Swaps in an antibody Fv against a CdiA-CT RNase A domain

The target is a bacterial CdiA-CT RNase A domain-containing protein from Alphaproteobacteria.

Target sequence: MMERVRKSQWGNLLAHGGLQRDVSFDSRESANDLVNRTLEINAQRVDEVAPGEKDRAYFTTRFGYRTGREAYITKDGVMYMRNTYGVAIYIVRDRRSSRGYHVQSAFPYNEGD

Starting Fv, with heavy (HC) and light (LC) chains each numbered sequentially: VH: QVQLVQSGAEVKKPGSSVKVSCKASGGSIKNLIISWVRQAPGQGLEWMGWIVQFFGMINYAQKFQGRVIITADESSNTAYMELNSLKSEDTAVYYCAKNKPPDRPVPLSLLSLVFDIWGQGTMVTVSS VL: DIVLTQTPLSLPVSLGDQASISCRSSQSLLLINGDTTLHWYLQKPGQSPKLLIYKVSNRFSGVPDRFSGSGSGTDFTLKISRVEAEDLGVYFCSQGTINIPVTFGAGTKLELK

This is the structural model for those sequences.
Amino acid sequence: MMERVRKSQWGNLLAHGGLQRDVSFDSRESANDLVNRTLEINAQRVDEVAPGEKDRAYFTTRFGYRTGREAYITKDGVMYMRNTYGVAIYIVRDRRSSRGYHVQSAFPYNEGD
Amino acid sequence: QVQLVQSGAEVKKPGSSVKVSCKASGGSIKNLIISWVRQAPGQGLEWMGWIVQFFGMINYAQKFQGRVIITADESSNTAYMELNSLKSEDTAVYYCAKNKPPDRPVPLSLLSLVFDIWGQGTMVTVSS
Amino acid sequence: DIVLTQTPLSLPVSLGDQASISCRSSQSLLLINGDTTLHWYLQKPGQSPKLLIYKVSNRFSGVPDRFSGSGSGTDFTLKISRVEAEDLGVYFCSQGTINIPVTFGAGTKLELK
Repeated sequence: MMERVRKSQWGNLLAHGGLQRDVSFDSRESANDLVNRTLEINAQRVDEVAPGEKDRAYFTTRFGYRTGREAYITKDGVMYMRNTYGVAIYIVRDRRSSRGYHVQSAFPYNEGD
Repeated sequence: QVQLVQSGAEVKKPGSSVKVSCKASGGSIKNLIISWVRQAPGQGLEWMGWIVQFFGMINYAQKFQGRVIITADESSNTAYMELNSLKSEDTAVYYCAKNKPPDRPVPLSLLSLVFDIWGQGTMVTVSS
Repeated sequence: DIVLTQTPLSLPVSLGDQASISCRSSQSLLLINGDTTLHWYLQKPGQSPKLLIYKVSNRFSGVPDRFSGSGSGTDFTLKISRVEAEDLGVYFCSQGTINIPVTFGAGTKLELK
């Protein structure tokens, strides 16, 4: 059994007052790949934080396939799970990190919501 | 229309616990998002936590983490808030409130917490 | 946690006056989907709070049109065009989402001169 260490690392966001159980990637492998690809696609935004001048950045990327699932609520209060086709990432400058930043949160997300 | 009716006033000693109930009618507690909010005499409002029973999700304000337990019982259609290790500073009116459904479908992660229906409040007095 | 600062804390009025209450947040309340998560409640003596306005400017059902909300980002205002006796009480702004801990302003007491 391969560890789900990287997905459980995103679970540390629960300690920051946000609960991320309302969204999930399909697997640890999928999560790692999608997060890294999202960072690569948004390299300019990442560079603005490290080595750049911004303290943080938020960005999203759409993929051509399902990235995960999220909890959803209708105007009638009906709750359900639905598929996501994108990824959202928050990064924060971190001089202690070898990359100069850390990912504060990353989750599957549908742009345009 | 949903209504929330709370248990009656309580007088407690320091170091004890209190468990306040919030019975829903006109809708299933499973399909509601319930928050607990307290108000000390003459003071403002302080959010304590929420429960989304449908997904089994619970979140507490950091101030109350470790002292508060929020639960719901679907069979009795009732939410509960238990506050442990009571101090005189915990003297307050305790409210349950439900979240308003959004005006349009949204991801739960972006749902604004807007309290459209409130219980009548439960006075909890903590005195020696 | 996001701090909401209300001004004034006490607002003496005569009936028929126009009233204006400010709420300022320590950080932007604009979400990535375009919603702004600032709400207003009125609490009359001996009663539970009642929802007046949600998401800055939306009047809740049954709220008279003399109440209006405005603002963006970090600065928000509740206005009452003509104060009536039933409007007296304490007004609270609030913010929060499933993932952002709910906070309230300290309240503004609307009272007769």

All structures and outcomes here are computed predictions, untested by experiment.

Mutant 1. Under LC Ile32 to Phe and LC Asn99 to Gly, predicted binding is about unchanged. In CDR-L1, Ile32 lies against target Tyr58 and Tyr109; the ring keeps Tyr58 and trades Tyr109 for Tyr90 and Phe107. Gly99 in CDR-L3 gives up faint contacts with target Gln20 and Asp22, and HC Leu108 also leaves Asp22. Gains and losses may cancel. The starting design remains the baseline.

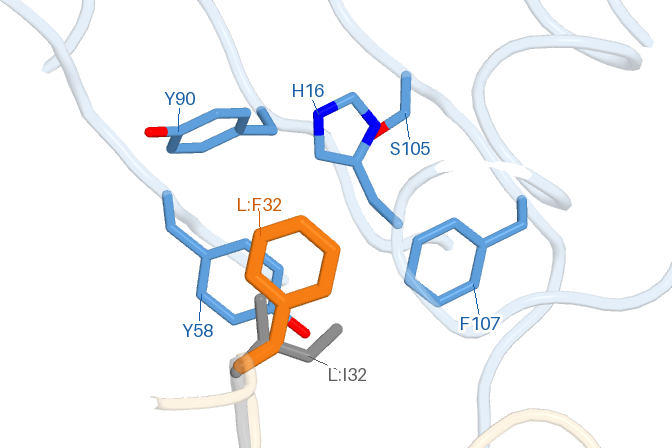
LC Ile32 to Phe near target Tyr58, Tyr90 and Phe107, with the old side chain overlaid in gray, the new one in orange and target residues in blue. Each close-up shows one of several predicted models, with close polar atoms joined by dashes; the text follows the consensus of the predictions, so the two can differ.

Mutant 2. HC Pro105 to Gly with LC Ile32 to Phe leaves the Fv a stronger predicted binder. LC Phe32 again meets target Tyr58, Tyr90 and Phe107. In CDR-H3, Gly105 loses proline's packing against target Tyr72 and Thr74 but keeps the backbone hydrogen bond to Tyr72. A freer loop may settle better, or the aromatic packing may pay off when LC Asn99 is retained. Both swaps enter the baseline.

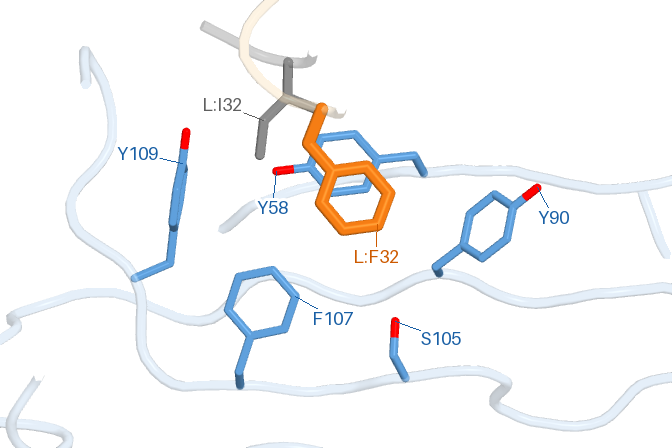
LC Ile32 to Phe beside target Tyr58, Tyr90, Phe107 and Tyr109.

Mutant 3. If the baseline takes HC Pro101 to Ser and HC Val106 to Phe, it is expected to bind about as strongly. Ser101, like proline, only grazes the target's Lys75 to Gly77 turn. HC Phe106 keeps the main-chain pairing with target Ile73, which needs no particular side chain, and adds a backbone hydrogen bond to Tyr72. However, HC Pro107 leaves target Glu70, and LC Asn99 loses its bond to target Gln20. Neither swap is kept.

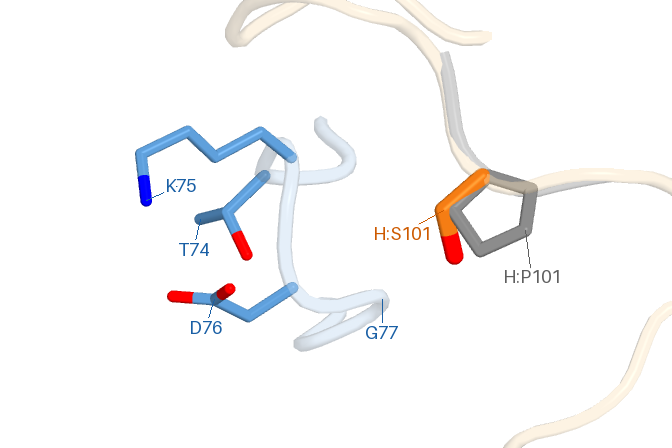
HC Pro101 to Ser beside target Thr74, Lys75, Asp76 and Gly77.

Mutant 4 tries HC Pro101 to Arg and LC Asn99 to Trp; modelled binding holds steady. HC Arg101 rests on target Asp76 and Gly77 and hydrogen-bonds to the Asp76 backbone. LC Trp99 exchanges the bond to target Gln20 for a bond and packing with Asp22, while HC Pro102 slips off target Thr74. The new polar contacts may do little more than replace water. The baseline stands.

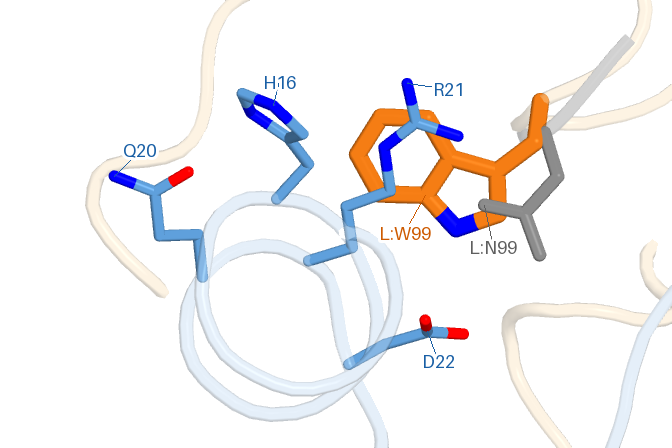
LC Asn99 to Trp near target His16, Gln20, Arg21 and Asp22.

Mutant 5. LC Phe32 to Tyr with LC Ile100 to Ser is predicted to leave complex formation largely unaffected. Tyr32 holds target Tyr58 and Phe107 and shifts from Tyr90 to Tyr109, so this patch seems to accept a hydroxyl. LC Ser100 drops a marginal contact with target His16. HC Met57 and Leu108 come off target Asp22, and LC Asn99 off target Gln20, at no evident net cost. Neither swap carries forward.

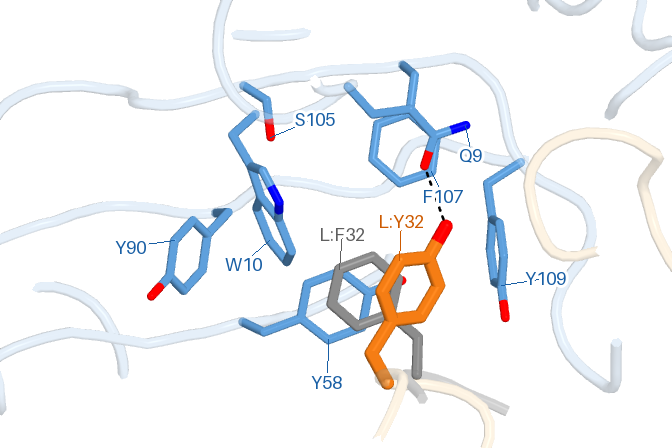
LC Phe32 to Tyr among target Tyr58, Tyr90, Phe107 and Tyr109.

Mutant 6. Predicted affinity for HC Pro101 to Lys, HC Pro107 to Ala and LC Pro101 to Ala: no real departure from the baseline. HC Lys101 reaches target Asp76 and Gly77, whereas the small HC Ala107 only skims target Glu70, Tyr72 and Asp113, where proline sits snugly. LC position 101 has no stable contact either way. HC Met57 loses target Arg21 and Asp22, and HC Pro102 loses target Thr74. The contacts do not explain why these losses cost so little. The baseline stays.

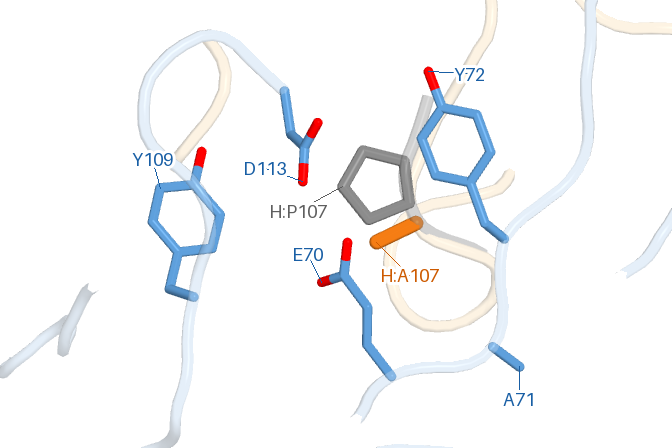
HC Pro107 to Ala beside target Glu70, Ala71, Tyr72 and Asp113.

Mutant 7. Under HC Phe55 to Val and HC Val106 to Phe, predicted binding is better. In CDR-H2, Phe55 covers target Ala71, Met79, Tyr80 and Met81; the smaller valine lies against target Arg21 and Asp22 instead. HC Phe54 now spreads onto target Tyr80 and Met81, and HC Asn31 hydrogen-bonds to the target's Met79 backbone. HC Phe106 keeps the pairing with target Ile73, though HC Leu108, HC Ser109 and LC Asn99 lose target Ile73, Asp22 and Gln20, respectively. Since Phe106 comes with no gain in mutant 3, Val55 making room for its neighbour is a plausible but unproven cause. Both swaps join the baseline.

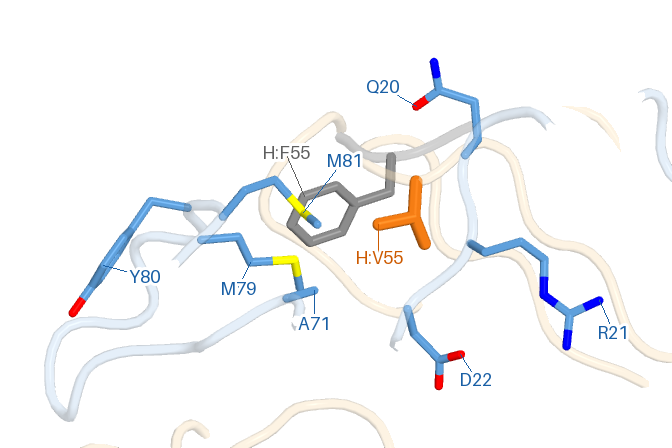
HC Phe55 to Val with target Arg21, Asp22, Ala71, Met79, Tyr80 and Met81.

Mutant 8. HC Asn31 to Arg, HC Leu111 to Phe and LC Ile98 to Leu leave the Fv a far weaker predicted binder. Arg31 in CDR-H1 leans on target Val78 and forfeits the bond to the Met79 backbone. HC Phe111 still meets target Ile73, though a rigid ring may fit less well than leucine. LC Leu98 loses a faint touch on target Asp22. HC Val55, Pro101 and Leu108 part from target Arg21, Gly77 and Asp22, respectively, although Leu108 regains Ile73. The blame cannot be assigned, and all three swaps are dropped.

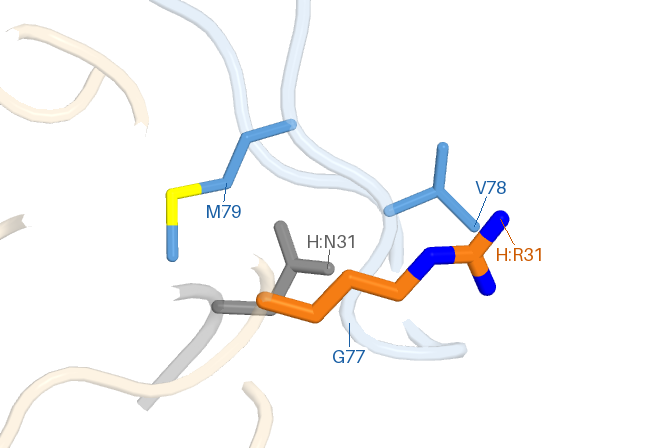
HC Asn31 to Arg beside target Gly77, Val78 and Met79.

Mutant 9. If the baseline takes HC Val55 to Phe and HC Gly105 to Pro, it is expected to bind less strongly. Both restore starting residues. Phe55 reclaims target Ala71 and Met79 through Met81, HC Phe54 retreats from target Tyr80 and Met81, and HC Asn31 loses its hydrogen bond. This supports the idea that the adjacent rings compete for one surface. HC Pro105 regains packing on target Tyr72, but its stiffness may also contribute. The baseline keeps Val55 and Gly105.

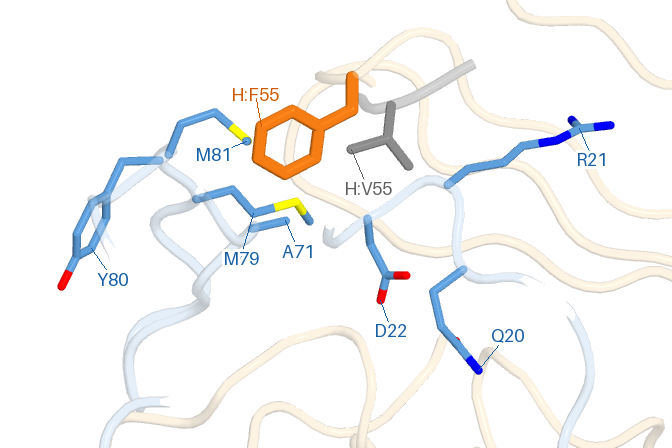
HC Val55 to Phe with target Arg21, Asp22, Ala71, Met79, Tyr80 and Met81.

Mutant 10 tries HC Asn31 to Phe and LC Phe32 to Trp; computed binding stays about level. HC Phe31 replaces the hydrogen bond to target Met79 with packing on the same residue, possibly an even trade. LC Trp32 retains target Tyr58, Phe107 and Tyr109 and extends to Ala88, so the patch appears to have room for a larger ring. Neither swap is adopted.

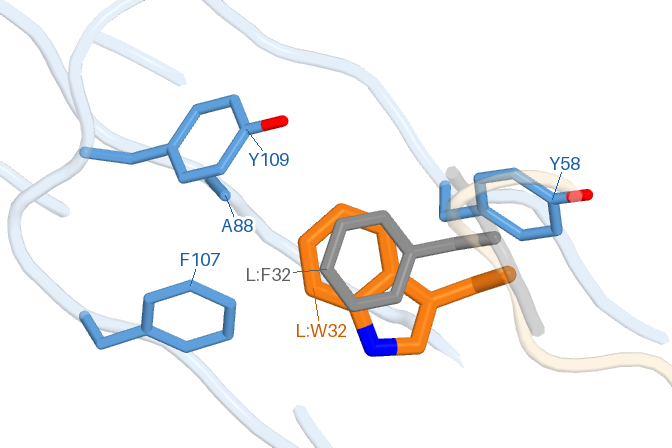
LC Phe32 to Trp among target Tyr58, Ala88, Phe107 and Tyr109.

Mutant 11. HC Pro102 to Gly, HC Asp103 to Asn and HC Leu111 to Phe are predicted to strongly disfavor complex formation. Gly102 loses the proline ring's hold on target Ile73 and Thr74, and may loosen CDR-H3. HC position 103 only brushes target Lys75 before and after. HC Phe111 stays on target Ile73, joined by HC Leu108, while HC Ser109 leaves target Val23. Phe111 is shared with mutant 8, which makes it suspect without isolating it. The baseline is unchanged.

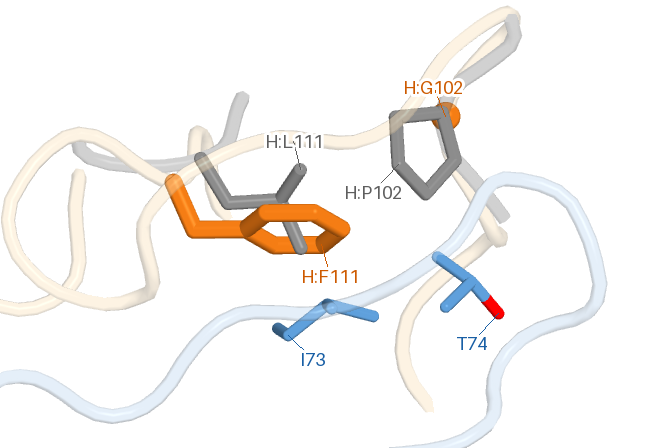
HC Pro102 to Gly and HC Leu111 to Phe beside target Ile73 and Thr74.

Mutant 12. Predicted affinity for HC Leu32 to Ile, HC Ile58 to Thr and HC Ser109 to Asn: an improvement over the baseline. HC Ile32 remains at the fringe of target Met79, HC position 58 has no lasting target contact, and HC Asn109 rests on target Val23 as serine does. The contacts do not explain the gain. All three swaps pass into the baseline.

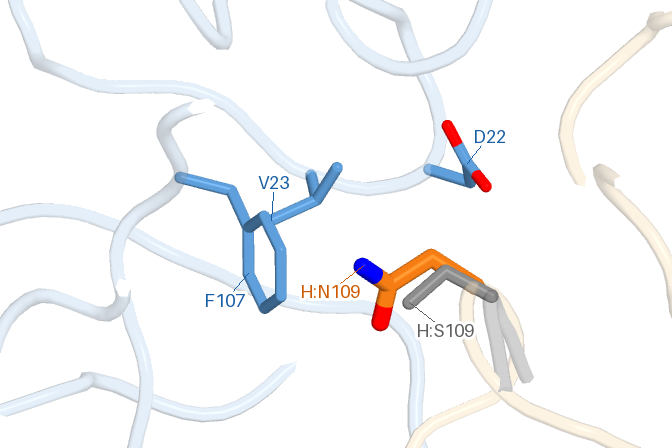
HC Ser109 to Asn near target Asp22, Val23 and Phe107.

Mutant 13. Under HC Met57 to Phe and HC Leu111 to Met, modelled binding is worse. In CDR-H2, flexible Met57 lies along target Arg21 and Asp22, while the ring reaches only Arg21. HC Met111 keeps the contact with target Ile73. Either a poorer fit to the target loop or the loss of leucine's branched shape could be responsible. Both swaps are set aside.

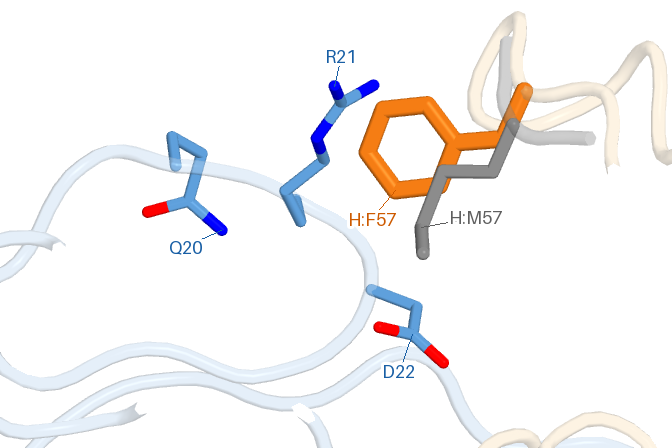
HC Met57 to Phe beside target Gln20, Arg21 and Asp22.

Mutant 14. HC Asn31 to Asp with LC Phe32 to Arg leaves a much weaker predicted binder, and the pose shifts. HC Asp31 loses the bond to the target's Met79 backbone, perhaps because a carboxylate cannot donate a hydrogen as the amide can. LC Arg32 keeps target Tyr58 but gives up Thr60, Phe107 and Tyr109, and HC Leu110 also loses the last two. Charge may suit neither site, and new backbone bonds from CDR-H3 to target Tyr72 and Asp22 do not compensate. The baseline stands.

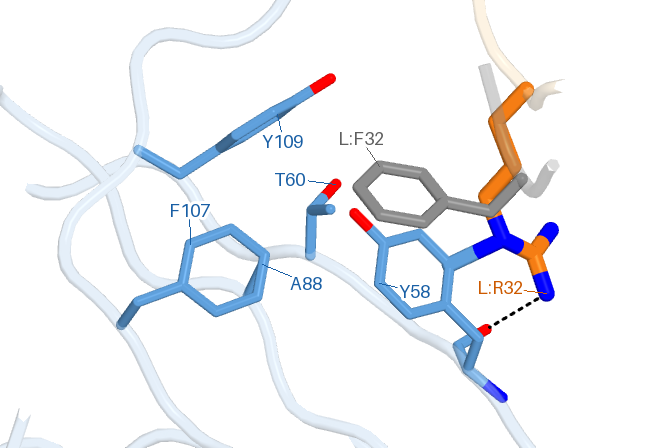
LC Phe32 to Arg among target Tyr58, Thr60, Phe107 and Tyr109.

Mutant 15. If the baseline takes HC Val55 to Trp and HC Leu110 to Met, it is expected to bind far less strongly. Trp55 leaves target Arg21 and Asp22 for Ala71, while HC Phe54 loses target Met81 and HC Met57 loses target Asp22, again suggesting crowding in CDR-H2. HC Met110 keeps target Tyr109 but not Phe107, and LC Phe32 comes off Tyr109. Neither swap is kept.

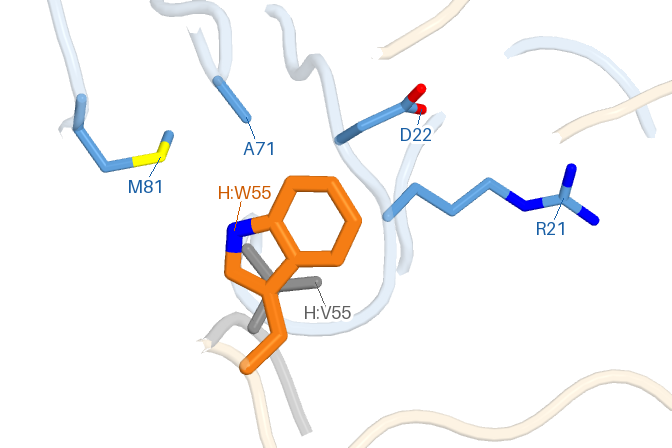
HC Val55 to Trp with target Arg21, Asp22, Ala71 and Met81.

The best design is mutant 12, predicted to bind far better than the start, with a confidently modelled interface. It carries HC Leu32 to Ile, Phe55 to Val, Ile58 to Thr, Pro105 to Gly, Val106 to Phe and Ser109 to Asn, plus LC Ile32 to Phe.

Final sequence: VH: QVQLVQSGAEVKKPGSSVKVSCKASGGSIKNIIISWVRQAPGQGLEWMGWIVQFVGMTNYAQKFQGRVIITADESSNTAYMELNSLKSEDTAVYYCAKNKPPDRGFPLNLLSLVFDIWGQGTMVTVSS VL: DIVLTQTPLSLPVSLGDQASISCRSSQSLLLFNGDTTLHWYLQKPGQSPKLLIYKVSNRFSGVPDRFSGSGSGTDFTLKISRVEAEDLGVYFCSQGTINIPVTFGAGTKLELK

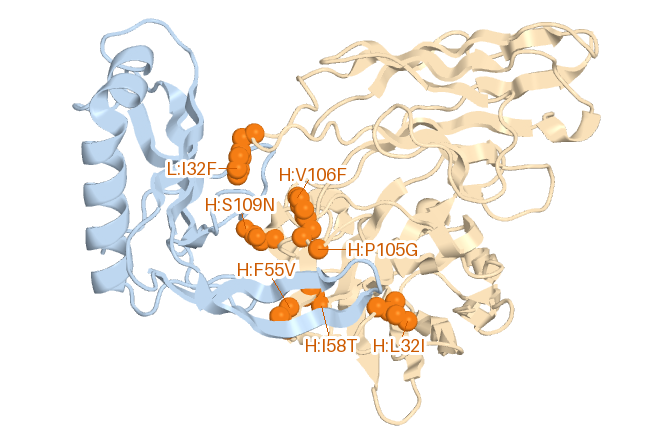
The final complex, with the target in pale blue, the binder in pale orange and side chains that differ from the start as orange spheres.

The predictions favor a CDR-H3 that pairs with the target's Ala71 to Ile73 strand through the backbone of HC 106 and 108, with glycine at HC 105 and with HC Pro102 and Leu111 against target Ile73. In CDR-H2 they favor a small valine at HC 55 and a flexible methionine at HC 57 along target Arg21 and Asp22, leaving HC Phe54 to cover target Met79 through Met81. Nearby, HC 31 accepts a neutral Asn or Phe. The target's Tyr58, Phe107 and Tyr109 patch suits Phe, Tyr or Trp at LC 32, alongside HC Leu110. Extra contacts from HC 101 bring no evident gain.

The predictions lean against large rings at HC 55 or 57, charge at HC 31 or LC 32, and replacing HC Pro102, Leu110 or Leu111. Every mutant combines swaps, so each of these single-position preferences is an inference.